# Substitutions in a minibinder against a bacterial GntR family regulator

A proline at the start of a helix sat at the centre of this site, ringed by binder side chains. It belonged to the target, a bacterial transcriptional regulator of the GntR family, and its partner was an 87-residue minibinder. All structures and binding effects described here were computed, not measured.

Target sequence: MTMLTIDPQSGTPIYLQLMSQIRHAIAMGVFLPGDALPTIRELALQLRVNPNTVAKAIRELEREGVLVTRVGKGSFVSDAAPAQAERDRKDKGKSLASQFGQDMHWLGYDCPSAVKLVEETWEESNHRHD

Starting binder: MDEETRERVKEIIEYLIENPDSEKAEELAEILASYAYDIIDKLEEDDFDENEPLDEKEFRIISFLYDFARGNEFDEEDFEEVLEDLE

Modelled complex:
Amino acid sequence: MTMLTIDPQSGTPIYLQLMSQIRHAIAMGVFLPGDALPTIRELALQLRVNPNTVAKAIRELEREGVLVTRVGKGSFVSDAAPAQAERDRKDKGKSLASQFGQDMHWLGYDCPSAVKLVEETWEESNHRHD
Amino acid sequence: MDEETRERVKEIIEYLIENPDSEKAEELAEILASYAYDIIDKLEEDDFDENEPLDEKEFRIISFLYDFARGNEFDEEDFEEVLEDLE
Repeated sequence: MTMLTIDPQSGTPIYLQLMSQIRHAIAMGVFLPGDALPTIRELALQLRVNPNTVAKAIRELEREGVLVTRVGKGSFVSDAAPAQAERDRKDKGKSLASQFGQDMHWLGYDCPSAVKLVEETWEESNHRHD
Repeated sequence: MDEETRERVKEIIEYLIENPDSEKAEELAEILASYAYDIIDKLEEDDFDENEPLDEKEFRIISFLYDFARGNEFDEEDFEEVLEDLE
């Protein structure tokens, strides 16, 4: 288990955080269709969360078609999951761009000048800062 | 988990330990799995505190039920540990 993190103090329900991180892992190609998820016990122990919370997150993802249960095999990433994760990724990008535009407008930028600033700073934003 | 459900779960696990490969064992395993789904359905109706810890025994029992319902395999030692926790 190498990628999931939960912040119990964030104000966001933990099961929603877990759902978001699983969708993100699918969108980034970390989880592929047919991949098995860790057991609920493993997830609950590693994340230090209530197993009821983990089960709720997984059940909601199953209702959405992101995960499927295979009898005798556990929970797996569905074939439909990449398309759903891609839509979520696009929606998030649109939301971030909208917020950026509002903030830049407040600071007095028009669209061309805001875009130019993004272009000028893009490489700095994408350097590893570790 | 209510007392009636606890007793039923205990009875099923005891049977599975003694009769792991019988046709009835498969039927009872499906019933055991259904309790996990009942717990999830009740959570959706209730507002529970996700940050409130379970005691150690309840953590193991609940984790077992969910993973059993999802088809994970368990050996006799696993079943015996859950029985002990149910006491």

Each variant was made from, and compared with, the current lead, meaning the best design up to that point.

## I40V/F59H

Binder I40, in helix 2, rested against target A55 and R59, while binder F59, in helix 3, covered target A44, L45 and the central proline, P51. With valine and histidine in their places, the variant ranked far worse than the starting design.

It could not be placed reliably on the target. Shortening one side chain and making the other more polar probably weakened hydrophobic packing, but neither substitution could be blamed individually.

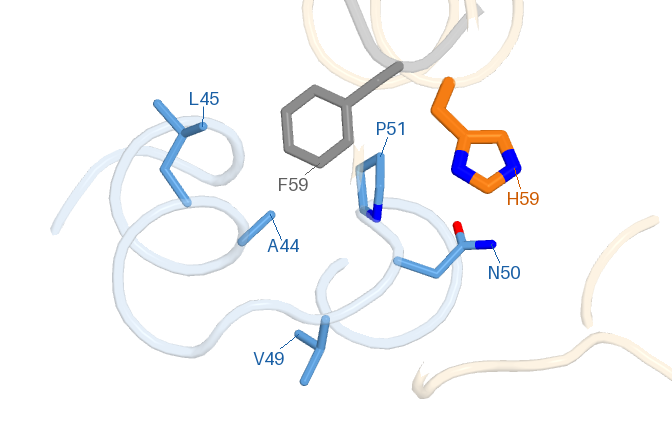
F59H is laid onto the earlier pose near target A44, L45 and P51, with the old side chain gray, the new one orange and target residues blue. Here and below, any dashes link polar atoms that lie close in one sampled model; the discussion ignores those that don't recur across predictions.

## Y66M/D67W

In helix 3, binder Y66 lay among target I40, P51, N52 and A55 and hydrogen-bonded to N52. Its neighbour D67 touched target T39 and I40 and hydrogen-bonded to the backbone of I40 and R41. Replacing the pair with methionine and tryptophan put the variant far behind in the prediction.

No dependable binding arrangement emerged. A carboxylate is well suited to accepting hydrogen bonds from exposed backbone NH groups at the start of a helix, which tryptophan cannot do. That loss, the missing tyrosine ring, or both may have been responsible.

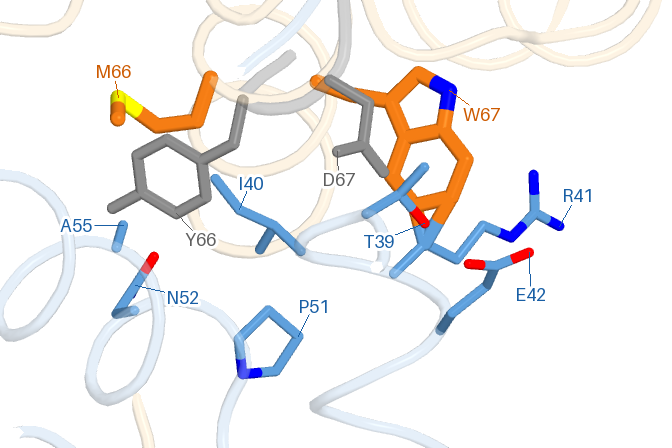
Y66M/D67W is shown with target T39, I40, R41, P51, N52 and A55.

## I62R/N72H

Binder I62, in helix 3, leaned on target P51, and the loop residue N72 only grazed target T39. The variant with arginine and histidine at these positions ranked better and became the current lead.

R62 now touched and hydrogen-bonded to target N52, and H72 settled against T39. Elsewhere, binder Y37 reached target R59, and binder D41 gained a salt bridge to target R63. Arginine's long reach and hydrogen-bond donors plausibly helped, although the two substitutions were not tested separately.

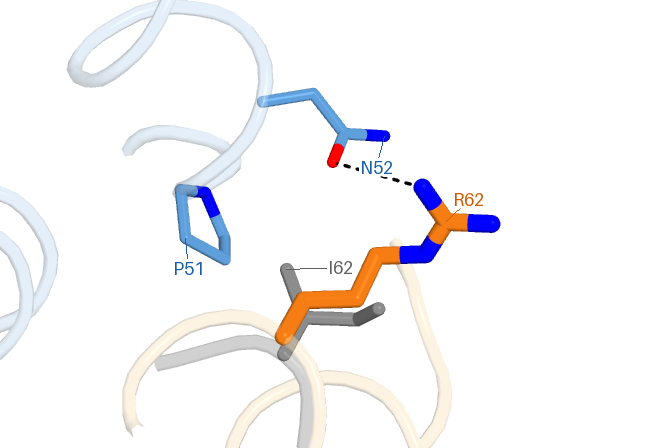
I62R is shown beside target P51 and N52.

## D67A

Binder D67, still bonded to the backbone of target I40 and R41, was trimmed to alanine. This variant came out far behind the current lead in the prediction.

Its position on the target was uncertain. The single substitution showed that losing the aspartate was damaging by itself, most likely because a methyl group cannot accept those backbone hydrogen bonds.

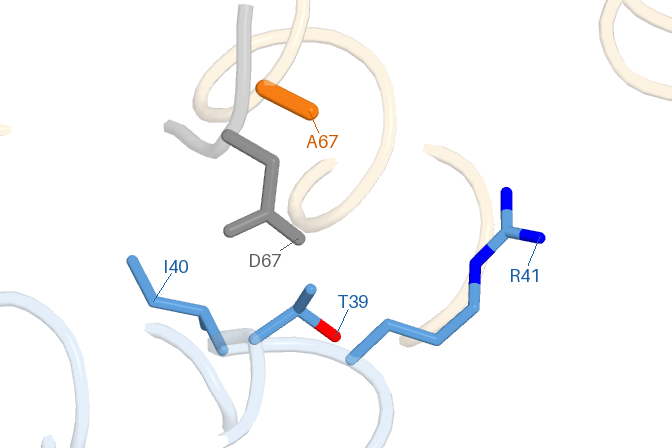
D67A is shown with target T39, I40 and R41.

## L43F

In helix 2, binder L43 sat against target N52. Exchanging it for phenylalanine gave a variant that ranked worse.

The ring kept that contact and also reached target K56, so touching more of the target did not mean a better design. A rigid aromatic group may have fitted this polar surface less comfortably than leucine.

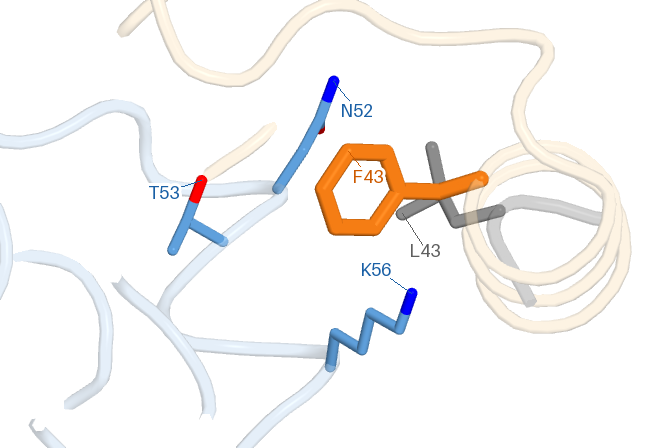
L43F appears next to target N52, T53 and K56.

## H72I

Isoleucine replaced binder H72, the loop residue resting on target T39. The ranking was essentially unchanged, and the current lead kept its histidine.

I72 made the same contact, suggesting that simple packing there did not require histidine's ring or polarity.

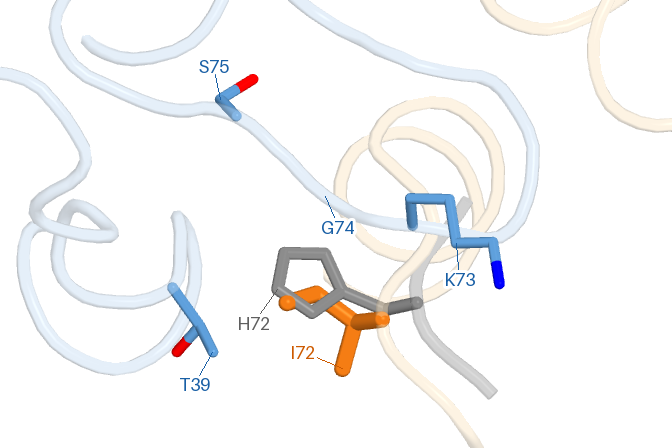
H72I is shown near target T39, K73, G74 and S75.

## S63D

Binder S63, in helix 3, lay against target R41. With aspartate there, the design ranked far worse.

The prediction gave no trustworthy pose, so contacts could not explain why an acid fared so badly beside an arginine. One possibility was that the new carboxylate crowded or repelled binder D67, one helical turn away.

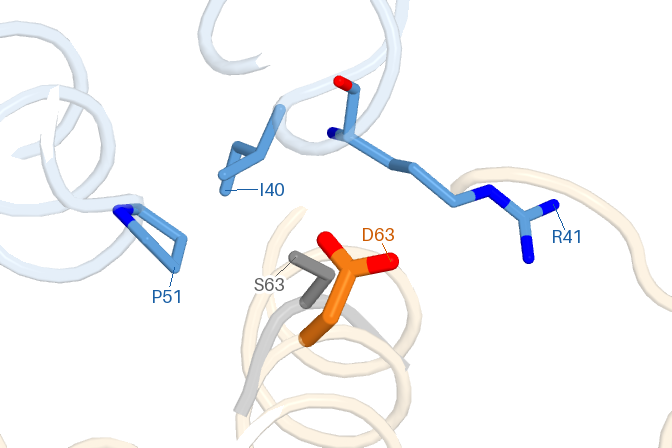
S63D is shown with target I40, R41 and P51.

## F48Y

The binder loop residue F48 touched target N52 and T53 in the current lead. Its tyrosine variant came out about level in the prediction and was not carried forward.

Y48 contacted target N50 and N52 and hydrogen-bonded to both the backbone and side chain of T53, while binder E73 met target G72. The new bonds may only have repaid the cost of taking the hydroxyl out of water.

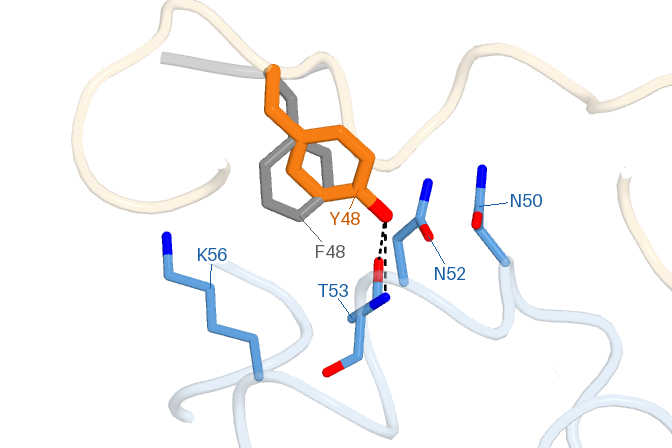
F48Y appears among target N50, N52, T53 and K56.

## R62E

Glutamate reversed the charge of binder R62, which had touched and hydrogen-bonded to target N52. The variant fell far behind in the prediction.

No reliable complex was obtained. Since both isoleucine and arginine had been accommodated here, the lost hydrogen bond seemed an incomplete explanation. Negative charge at this spot in an already acidic binder may have been the greater problem.

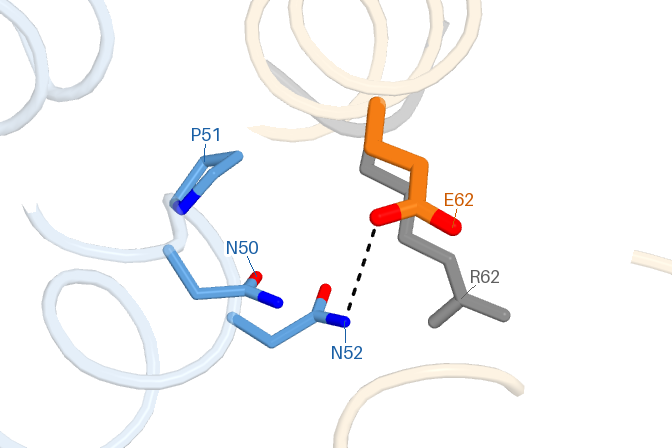
R62E is shown beside target N50, P51 and N52.

## L43E

Binder L43, in contact with target N52, was changed to glutamate. The result ranked worse than the current lead.

E43 hydrogen-bonded to N52, but binder Y37 and I40 lost contact with target R59, and binder D41 lost its salt bridge to target R63. Helix 2 may have shifted to accommodate the charge. Like phenylalanine, glutamate apparently suited this position less well than a medium-sized aliphatic group.

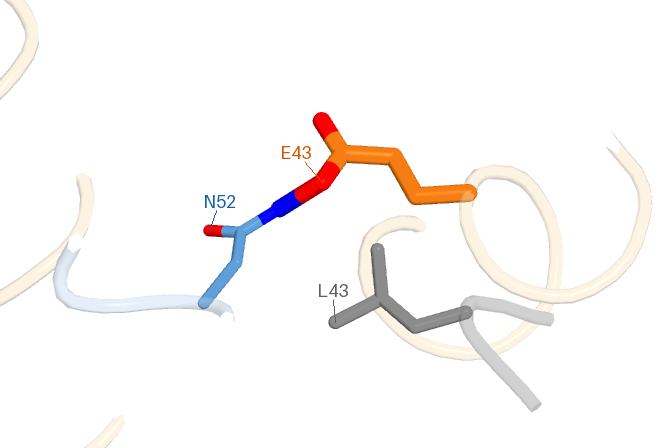
L43E is shown with target N52.

## E44P

Binder E44, in helix 2, touched target K56 and formed a salt bridge with R63, but also lay near the like-charged target E60. Substituting proline left the ranking about where it was, and E44 was retained.

P44 only brushed K56. Losing an attraction and a repulsion together may have balanced out, and proline was perhaps tolerated because the position lay near the helix end.

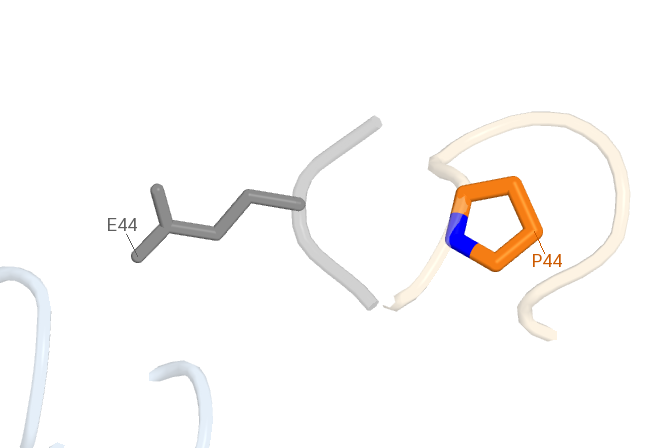
E44P is shown with the old binder laid onto the new pose and no target residue close enough to draw.

## R70F

In helix 3, binder R70 contacted target I40, I58 and S75, with a hydrogen bond to S75 and a salt bridge to target E62. The phenylalanine variant came out ahead in the prediction and became the current lead.

F70 nestled among target I40, A55, I58 and R59. In the adjoining loop, binder G71 gained backbone-to-backbone hydrogen bonds with target K73 and G74, and binder E73 touched target G72. A ring probably suited this largely nonpolar patch well enough, together with the backbone pairing, to outweigh arginine's polar interactions.

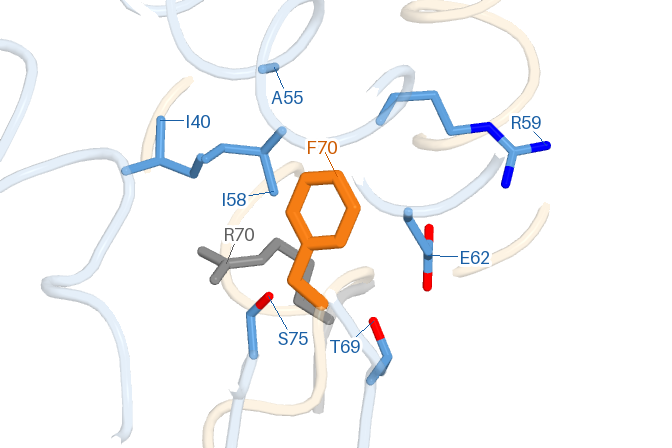
R70F appears with target I40, A55, I58, R59, E62 and S75.

## E50S/A69S

The binder loop residue E50 touched target P13, I14 and T53 and hydrogen-bonded to the backbone of I14 and Y15. Binder A69, in helix 3, scarcely reached target T69. With serine at both positions, the design ranked worse.

S50 merely skimmed target N50, and S69 remained marginal. The loop's other contacts shifted: binder F48 gained contacts with target Y15 and T53, and D49 with P13, while binder E52 lost its backbone bond to N50. Losing glutamate's hold on the target backbone was the likelier cause, though A69S could have contributed.

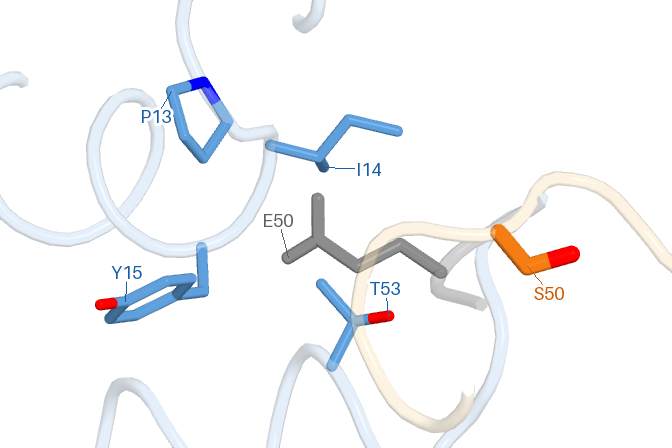
E50S is shown near target P13, I14, Y15 and T53.

## L43I/D67R

Isoleucine replaced binder L43, beside target N52, and arginine replaced binder D67, which was bonded to the backbone of target I40 and R41. The pair ranked far worse.

The binder had no well-defined placement. Arginine donates hydrogen bonds where aspartate had accepted them, so the result was consistent with D67A. The effect of L43I could not be separated out.

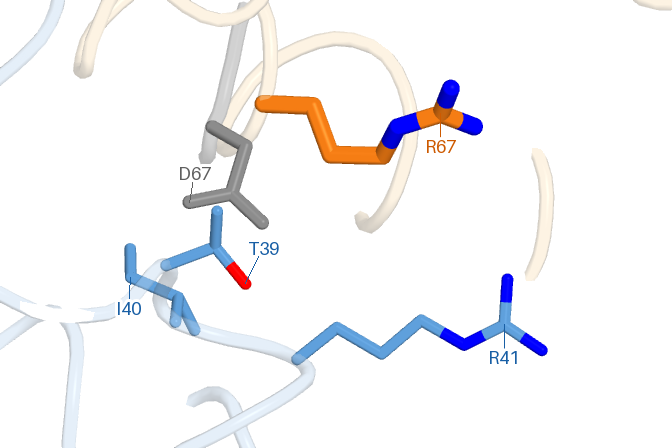
D67R is shown with target T39, I40 and R41.

## Y66F

Phenylalanine removed the hydroxyl from binder Y66, which had hydrogen-bonded to target N52 while its ring lay against I40, P51, N52 and A55. The prediction was roughly a tie, so tyrosine stayed.

F66 kept all of that packing without the hydrogen bond, and binder E44 lost contact with target K56. The ring therefore seemed to matter more than the hydroxyl.

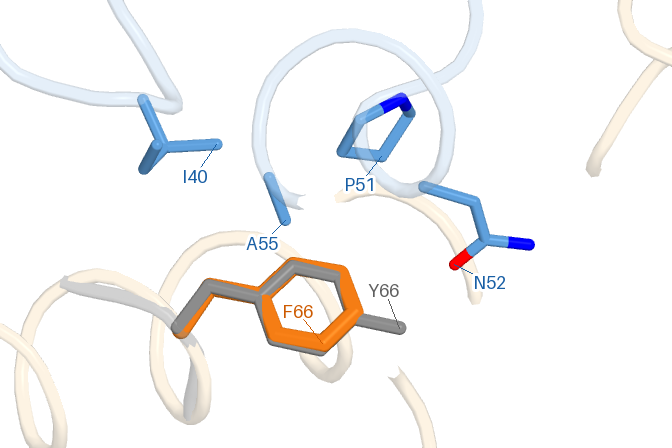
Y66F appears among target I40, P51, N52 and A55.

## F48W

In the current lead, binder F48 rested on target N52 and K56. Enlarging it to tryptophan gave a variant that ranked better, and the substitution was kept.

W48 spanned target Y15, N52, T53 and K56, and binder E50 gained a hydrogen bond to T53. The broader indole probably covered this surface more fully than either phenylalanine or tyrosine could.

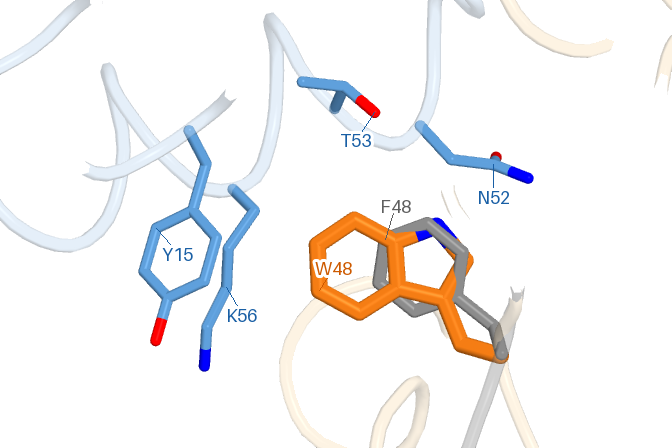
F48W is shown with target Y15, N52, T53 and K56.

## The design with F48W/I62R/R70F/N72H

The best design overall carried F48W/I62R/R70F/N72H. It ranked far better than the starting binder, and its interface was predicted with confidence.

Final binder: MDEETRERVKEIIEYLIENPDSEKAEELAEILASYAYDIIDKLEEDDWDENEPLDEKEFRIRSFLYDFAFGHEFDEEDFEEVLEDLE

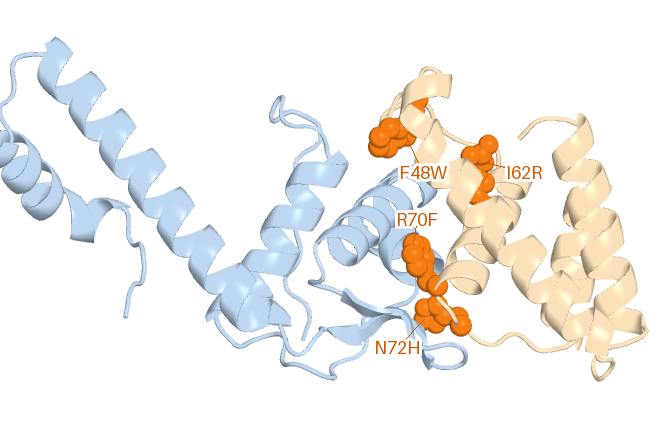
The whole final complex is shown with the target pale blue, the binder pale orange and the side chains of F48W/I62R/R70F/N72H as orange spheres.

## What this target wanted from a binder

The predictions favored acidic side chains facing exposed target backbone. Binder D67, at target I40 and R41, was the clearest case, since every variant lacking it fell far behind. Binder E50 probably played a similar role at target I14 and Y15.

They also favored aromatic packing: tryptophan at binder position 48, phenylalanine at 70, and either tyrosine or phenylalanine at 66. Beside target N52, leucine was preferred at binder position 43 and arginine at 62, although arginine's gain came jointly with N72H. Binder I40 and F59 seemed worth keeping, on the evidence of a paired substitution, while positions 44 and 72 tolerated the replacements tried.

The changes to avoid were acids at binder positions 43, 62 and 63, phenylalanine at 43, and removal of the aspartate at 67.